# Fitting a minibinder to an AraC-type sugar-binding domain

This site asks a binder to handle several kinds of chemistry at once. Its strands and loops present lysines, glutamates and exposed backbone groups beside histidine and phenylalanine rings. Covering the rings can be favorable, but polar groups stripped of water need new partners.

The target was an AraC-type arabinose-binding/dimerisation domain-containing protein from the Microgenomates group: MKYKYSAKEAKKINKHGIDLTVYPTNIKSANVVYVSLEKGHFQEFLDKKSWYIYYIIEGKGTFFLNGEKVEVQPTDILAIPPKTRIHYFGKMKMVLTTTPAFNPKNEEHIRFINESEASSK

The starting point was a 94-residue minibinder: QEEEIRKFISFLFNVLDQVPNNDDDEEYEIDEEEIEEELAKYYLDEDTLYQVYYYVLTYLKQSLKNGYISKKIYRRRKKLLKKIIKRYEKRLNQ

The two are predicted to dock like this:
């Protein structure tokens, strides 16, 4: 039984302004991803089936959840139900857990977010 | 209509976002059969197809300009985008 997954085994992905470290756990009930960003996630998206649970490790930021502004700081958790539109700004490091496990076929693109929105929000 | 376009855009990004940013790269290979199966679910006309292509391509160019992705990753994602669009085009001509 394999219990430990190190970062060197992880898939590294850059998208929409964020950097993801995706561990190959292959668990259907949940997926855990390390997220790092300097400015924001410049795509608004939703997941049709999974809860998105963010734990804030360091930094500060603002999430927009179905348009509702929610400020976050280290040690906060956000528990976001399926079908919630998500985008966020800030310089942060986070752990993202999706339950059930992330399936890209369930992710929907809503719109692109302009960087100017981060300056005015 | 608009929902189908949004789903197609979502599919394209879900594929393009899987292109890793590793420096030690072998060419990223896609599952051609899986792509063909997914394309069969959509009924976009040619004009809509090109509007979606330019929408996604513009975002990739902006991502490169803003430093979200490297030039190497941009080229790989652009190449993959063009490949998918060309395959859909072939389906429209059958």
């Amino acid at each position: 039984m394999k219990y430990k997954y190190s970062a060197k085994e992880a898939k590294k992905i850059n998208k929409h302004g964020i950097d993801l470290t995706v561990y190959p756990t292959n668990i259907k009930s949940a997926n855990v991803v390390y997220v790092s960003l300097e400015k924001g996630h410049f795509q608004e998206f939703l997941d049709k089936k999974s809860w998105y649970i963010y734990y804030i490790i360091e930094g500060k930021g603002t999430f927009f959840l179905n348009g509702e502004k929610v400020e976050v700081q280290p040690t906060d958790i956000l528990a976001i139900p399926p079908k919630t539109r998500i985008h966020y700004f800030g310089k942060m490091k986070m752990v993202l857990t999706t339950t059930p496990a992330f399936n890209p076929k369930n992710e929907e693109h809503i719109r692109f977010i302009n960087e100017s929105e981060a300056s005015s929000k | 209509q608009e929902e189908e376009i949004r789903k197609f855009i979502s599919f394209l990004f879900n594929v393009l976002d899987q292109v890793p940013n590793n420096d030690d790269d072998e060419e990223y290979e896609i599952d051609e059969e899986e792509i063909e199966e997914e394309l069969a679910k959509y009924y976009l006309d040619e004009d809509t197809l090109y509007q979606v292509y330019y929408y996604v391509l513009t975002y990739l160019k902006q991502s490169l300009k803003n430093g979200y992705i490297s030039k190497k990753i941009y080229r790989r994602r652009k190449k993959l985008l063009k490949k998918i669009i060309k395959r859909y085009e072939k389906r429209l001509n059958q």

All structures and outcomes here were computed, not measured, and real binding may differ.

In the starting model, binder helix 1 ran past target H109, P104 and K15, and the following loop met target K11 and K12. Helix 3 and the loop after it faced target H16, F42, F112 and E115. Mutations always refer to the binder, and each design was compared with the best so far, called the working design.

## 1. Q18E

Q18E raised the predicted affinity. The glutamine in helix 1 had only grazed target K11 and P104, whereas glutamate formed a salt bridge with K11. Adding a negative charge beside a lysine, with little change in size, probably explained the gain, although hydrogen bonds also shifted elsewhere. This became the working design.

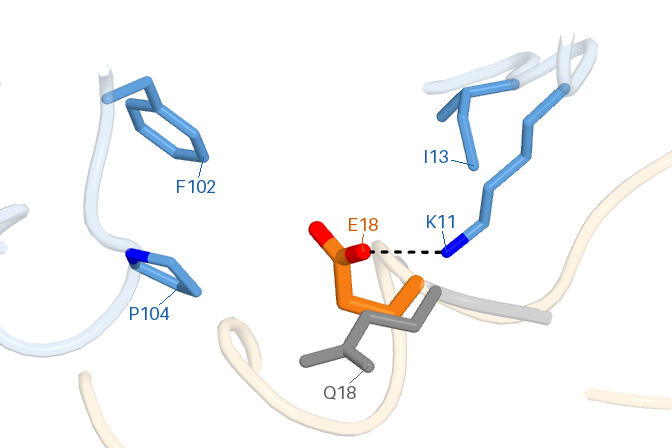
Q18E near target K11 and P104, with the old side chain gray, the new one orange and target residues blue. In every panel, a dashed line is a polar contact in that particular model; some don't hold up in repeat predictions, and the text doesn't count them.

## 2. S10N+Y55I

With S10N+Y55I, predicted affinity was far lower. Binder S10 in helix 1 had hydrogen-bonded to the backbone of target H109, while Y55 in helix 3 had hydrogen-bonded to H109 and rested against target F112. Isoleucine cannot make that side-chain bond, but the complex could not be modelled reliably, and either mutation might have been responsible.

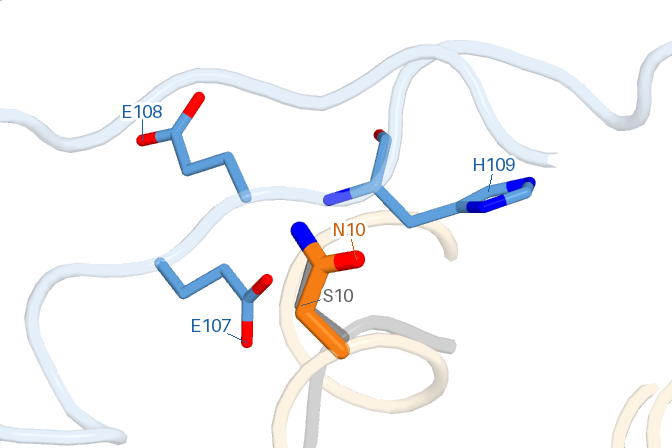
S10N beside target E107, E108 and H109.

## 3. F13L+N21V

F13L+N21V left predicted affinity about the same. In helix 1, leucine retained the phenylalanine's contact with target F112 and traded H16 for H109. In the loop, valine lost the asparagine's hydrogen bond to the backbone of target I13 but kept the backbone pairing with K12, which needs no particular side chain. The pair was not kept.

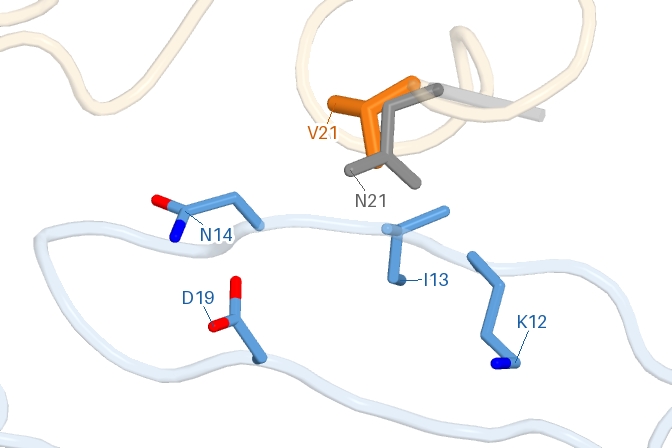
N21V alongside target K12, I13 and N14.

## 4. Y59H

Predicted affinity fell with Y59H. Like the tyrosine, this helix 3 histidine hydrogen-bonded to target H16 and touched F112, but it lacked the bond to the backbone of target F42. Binder D17 also lost its salt bridge with target K15. Those losses may have mattered in this setting, and the tyrosine stayed.

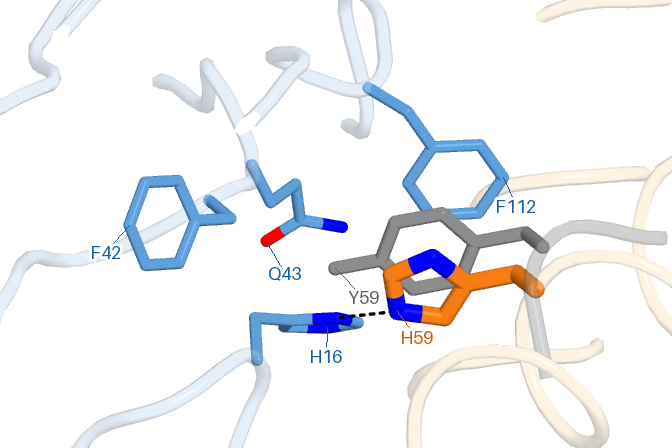
Y59H among target H16, F42 and F112.

## 5. N66Q

N66Q made predicted affinity much lower. In the working design, this helix 3 asparagine only brushed target K39 and E115. Glutamine offers the same amide on a chain one carbon longer, yet no dependable complex emerged. Such light contacts did not explain so large a drop.

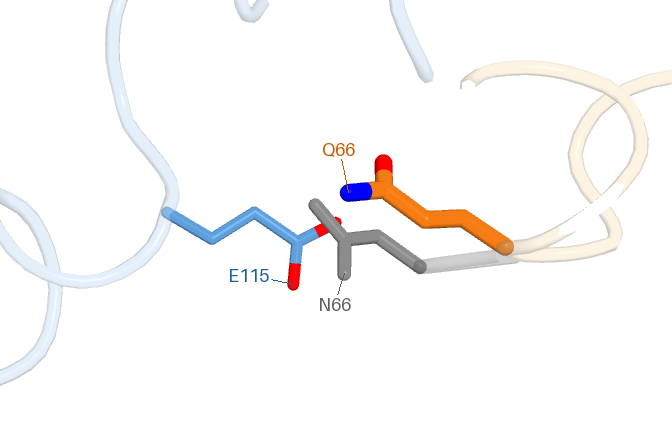
N66Q near target E115.

## 6. S10T+N22D+D25E

For S10T+N22D+D25E, predicted affinity dropped sharply, and the binder's placement became uncertain. Threonine added a branch beside the hydroxyl that had bonded to the backbone of target H109. Aspartate removed the side-chain donor of binder N22, a loop residue that had bonded to the backbone of target A10 and K12. Binder D25 had no lasting contact. Either of the first two changes was a plausible cause.

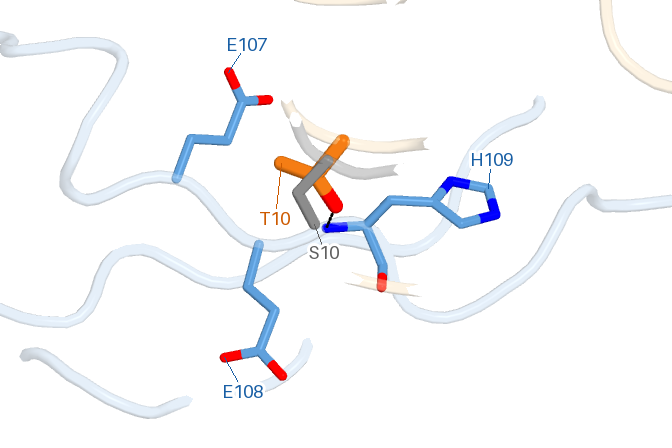
S10T next to target E108 and H109.

## 7. N21V+S63M

N21V+S63M gave a higher predicted affinity. Valine preserved the loop's backbone pairing with target K12 and lay against K12 and N14. In helix 3, serine had made no consistent contact, but methionine reached target H16 and F42. A long, flexible, nonpolar side chain suits such rings, making it the likelier contributor, though it was never tested alone. Both mutations entered the working design.

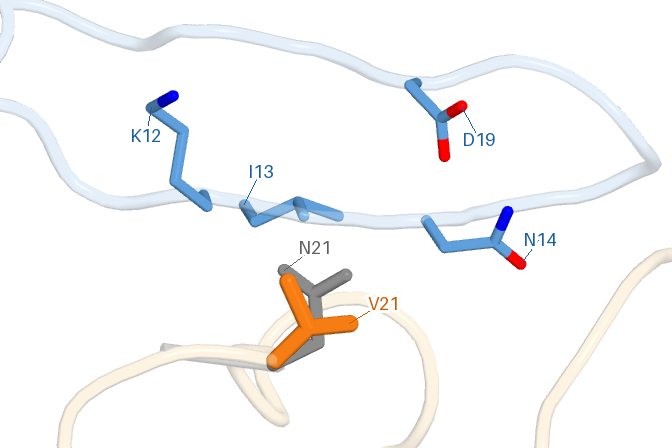
N21V with target K12, I13 and N14.

## 8. Y59H

On the updated working design, Y59H left predicted affinity essentially unchanged. Histidine kept the hydrogen bond to target H16 and the contact with F112, and now leaned against F42 instead of H16. Unlike in design 4, the tyrosine had no bond to the F42 backbone to lose, perhaps explaining the milder result. The mutation was not adopted.

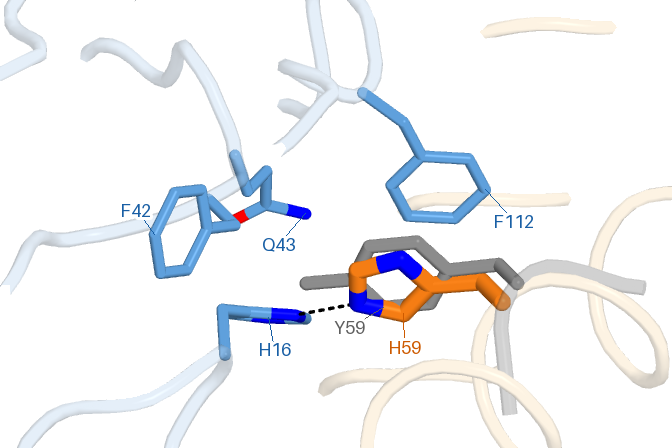
Y59H facing target H16, F42 and F112.

## 9. P20A+Y59F

Predicted affinity was far lower for P20A+Y59F. Alanine still touched target K11, and phenylalanine nestled among target H16, F42 and F112, but without a hydroxyl it made no hydrogen bond to H16. Covering that histidine without pairing it may have been costly. Removing the proline could also have loosened the binder's loop.

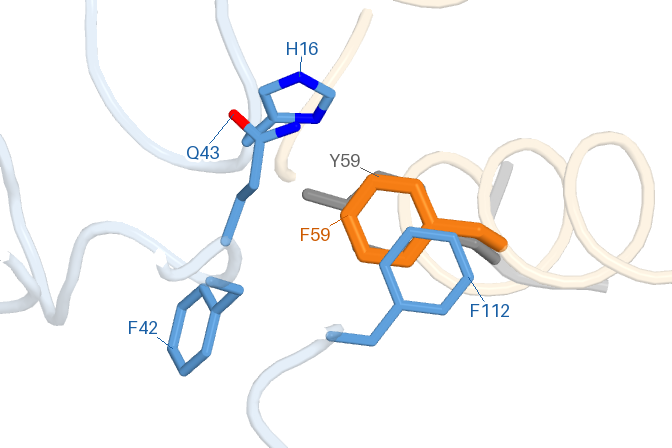
Y59F amid target H16, F42 and F112.

## 10. R6N+N66M

R6N+N66M brought a steep fall in predicted affinity. In helix 1, arginine had lain along target H109 and I110; asparagine stayed against H109 and bonded to its backbone, but no longer reached I110. Methionine at 66 touched target F42 but gave up the asparagine's hydrogen bond to E115. Binder K7 and K41 also came near target K48 and K105, respectively, so repulsion may have added to the loss.

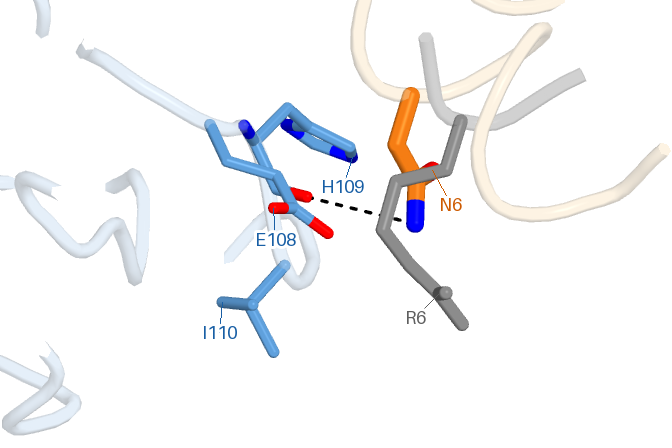
R6N by target E108, H109 and I110.

## 11. S10L+F13N+I69V

With S10L+F13N+I69V, predicted affinity was much lower, and no trustworthy binding mode was found. Leucine removed the hydroxyl that had bonded to the backbone of target H109, and asparagine put a polar amide where a ring had met target H16 and F112. Binder I69 had only skimmed target N14, so the helix 1 changes seemed the likelier causes.

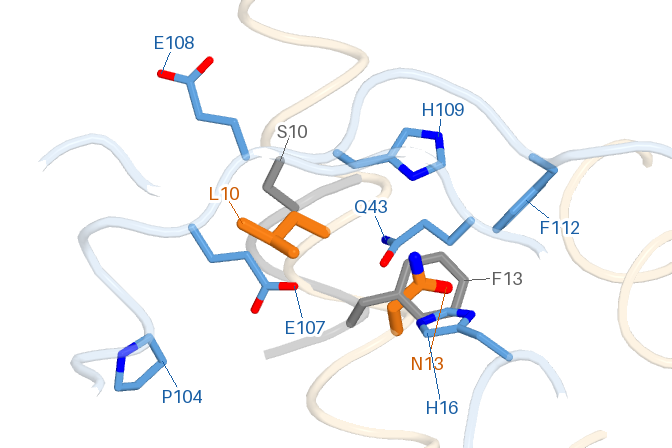
S10L and F13N near target H16, E108, H109 and F112.

## 12. I69E

I69E increased the predicted affinity. Both side chains at this loop position made only glancing contact with target N14, so the contacts did not account for the gain. Glutamate may simply have suited an exposed spot near the positively charged target K15, though no salt bridge was seen. The working design took on this mutation.

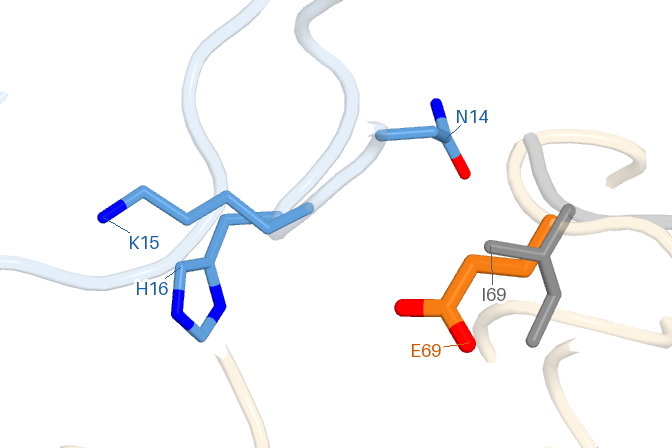
I69E near target N14, K15 and H16.

## 13. I84L

Predicted affinity held about level with I84L. Neither side chain at this helix 4 position had a persistent contact with the target, and swapping similar nonpolar residues presumably disturbed little. The isoleucine was retained.

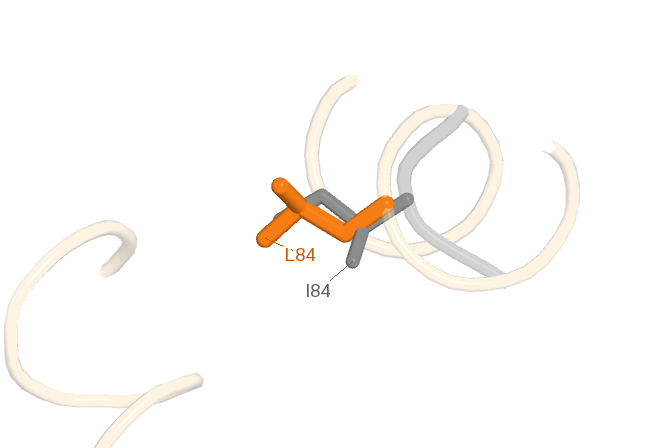
I84L, with no target residue close enough to be drawn.

## 14. Y59L

Y59L lowered predicted affinity drastically and left the binder without a reliable placement. The tyrosine had hydrogen-bonded to target H16 while fitting against H16, F42 and F112. Leucine has neither a flat ring nor a polar group. As the only mutation, it suggested that nonpolar bulk alone was insufficient here.

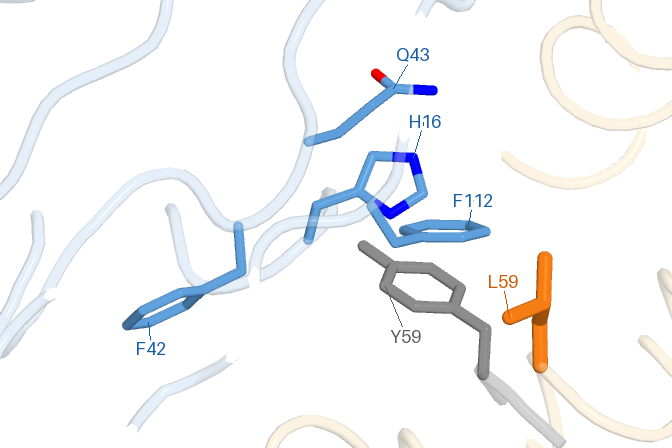
Y59L beside target H16, F42 and F112.

## 15. R6S+Y59D

Under R6S+Y59D, predicted affinity was far lower, with no credible complex to inspect. Serine could not reproduce the salt bridge that binder R6 made with target E108 in the working design. Aspartate replaced the ring at 59 with a short, charged group, probably a poor match for target F42 and F112. Their separate effects remained unknown.

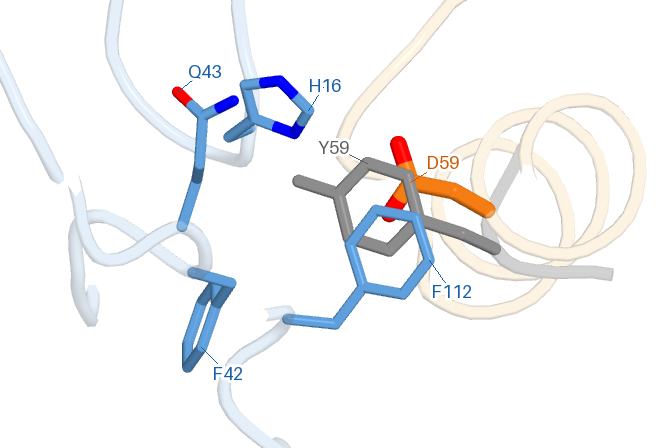
Y59D near target H16, F42 and F112.

## 16. D25E+R77K+I85V

D25E+R77K+I85V made little difference to predicted affinity. Lysine in helix 4 maintained the arginine's hydrogen bond to the backbone of target N14, suggesting that either long donor could serve. Binder positions 25 and 85 made no regular target contact before or after. None of these mutations was carried forward.

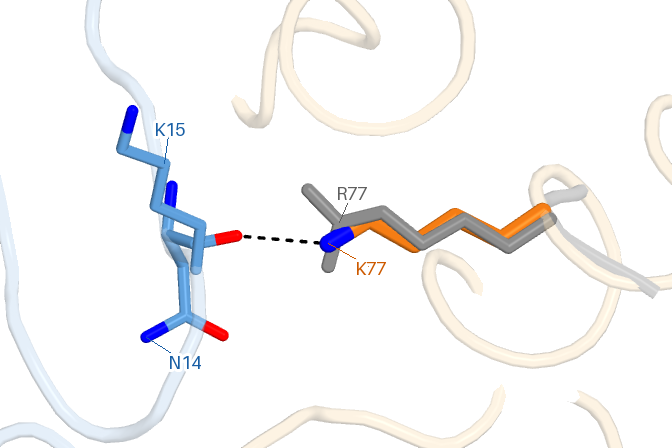
R77K by target N14 and K15.

## 17. S10N+F13H+P20Q

Predicted affinity declined steeply with S10N+F13H+P20Q. Asparagine kept the bond to the backbone of target H109. Histidine hydrogen-bonded to target H16 and Q43 but lost the phenylalanine's packing against H16 and F112, and glutamine touched target I13 where proline had touched K11. New polar bonds may not have repaid the lost nonpolar contact, though no mutation was isolated.

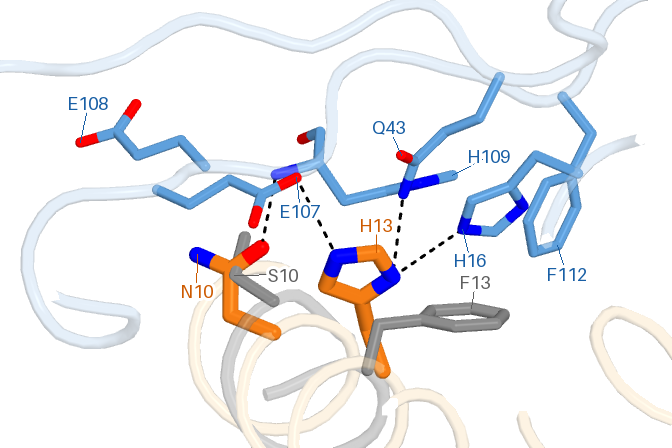
F13H and S10N among target H16, Q43, H109 and F112.

## 18. D17N

D17N produced no clear change in predicted affinity. The helix 1 aspartate had formed a salt bridge with target K15 and a hydrogen bond with H16, but also sat near the negative E107. Asparagine merely rested against K15. Lost attraction and relieved repulsion may have cancelled, and the aspartate stayed.

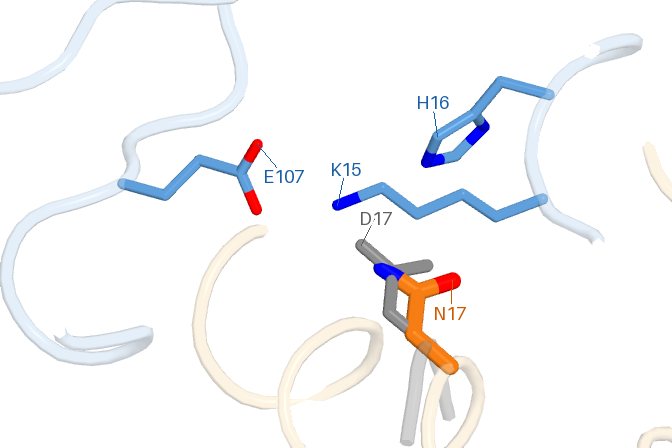
D17N near target K15, H16 and E107.

## 19. F13L+Y59H+K82E

F13L+Y59H+K82E yielded a higher predicted affinity. Leucine contacted target H109 and F112 where phenylalanine had contacted H16 and F112. Histidine kept the hydrogen bond to H16 and lay against F42 and F112, while binder Y55 gained a hydrogen bond to target H109. Position 82 in helix 4 stayed clear of the target.

The first two mutations had appeared in earlier designs without a gain. The smaller side chains may have fitted better together, or the charge reversal may have acted at a distance. All three were kept.

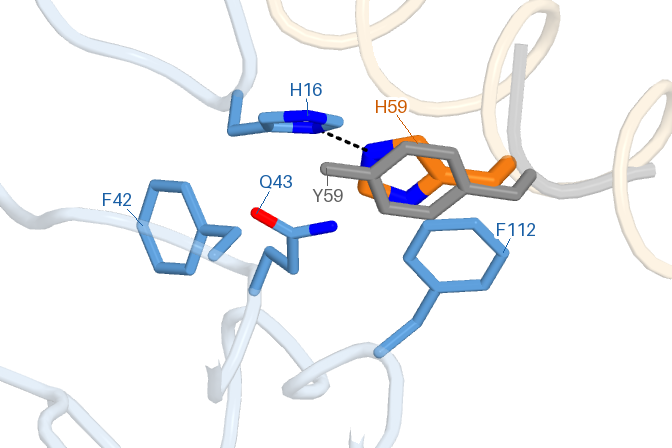
Y59H with target H16, F42 and F112.

## What this target wants from a binder

Design 19 was the best overall, carrying F13L+Q18E+N21V+Y59H+S63M+I69E+K82E. Its interface was modelled with confidence, and its predicted affinity was far higher than the starting design's.

Final sequence: QEEEIRKFISFLLNVLDEVPVNDDDEEYEIDEEEIEEELAKYYLDEDTLYQVYYYVLTHLKQMLKNGYESKKIYRRRKKLLEKIIKRYEKRLNQ

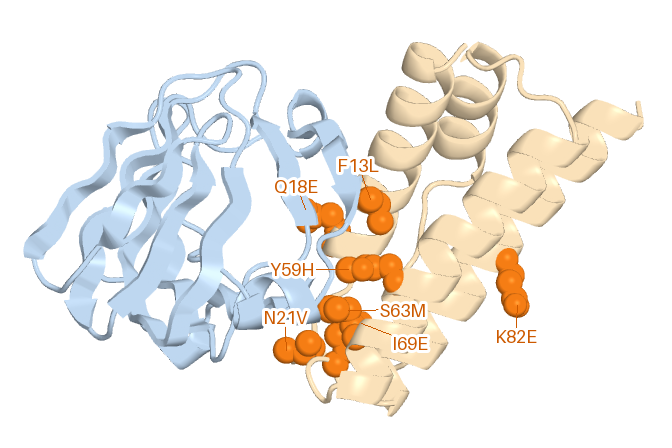
The final complex, with the target pale blue, the binder pale orange and the side chains that differ from the start as orange spheres.

At the target's cluster of H16, F42, H109 and F112, the predictions favored nonpolar cover combined with hydrogen bonds to the histidines. Binder position 59 did best with a ring able to bond to H16, either tyrosine or, depending on the background, histidine. Around it, the best designs had leucine or phenylalanine at 13, tyrosine at 55 and methionine at 63.

Along the polar edges, the predictions favored glutamate at binder position 18, opposite target K11, and at 69. They also supported keeping serine at 10 for the backbone of target H109, asparagine at 66 for E115, and arginine or lysine at 77 for the backbone of target N14. Binder V21 and N22 held the backbone of target K12, and binder Y68 spanned target F42 and E115, though that tyrosine was never varied.

The clearest changes to avoid were leucine at 59 and glutamine at 66, each of which greatly lowered predicted affinity alone. Designs that replaced binder R6, S10 or P20, put a polar residue at 13, or put phenylalanine or aspartate at 59 also fared poorly, but always with other mutations present, so those warnings are less certain.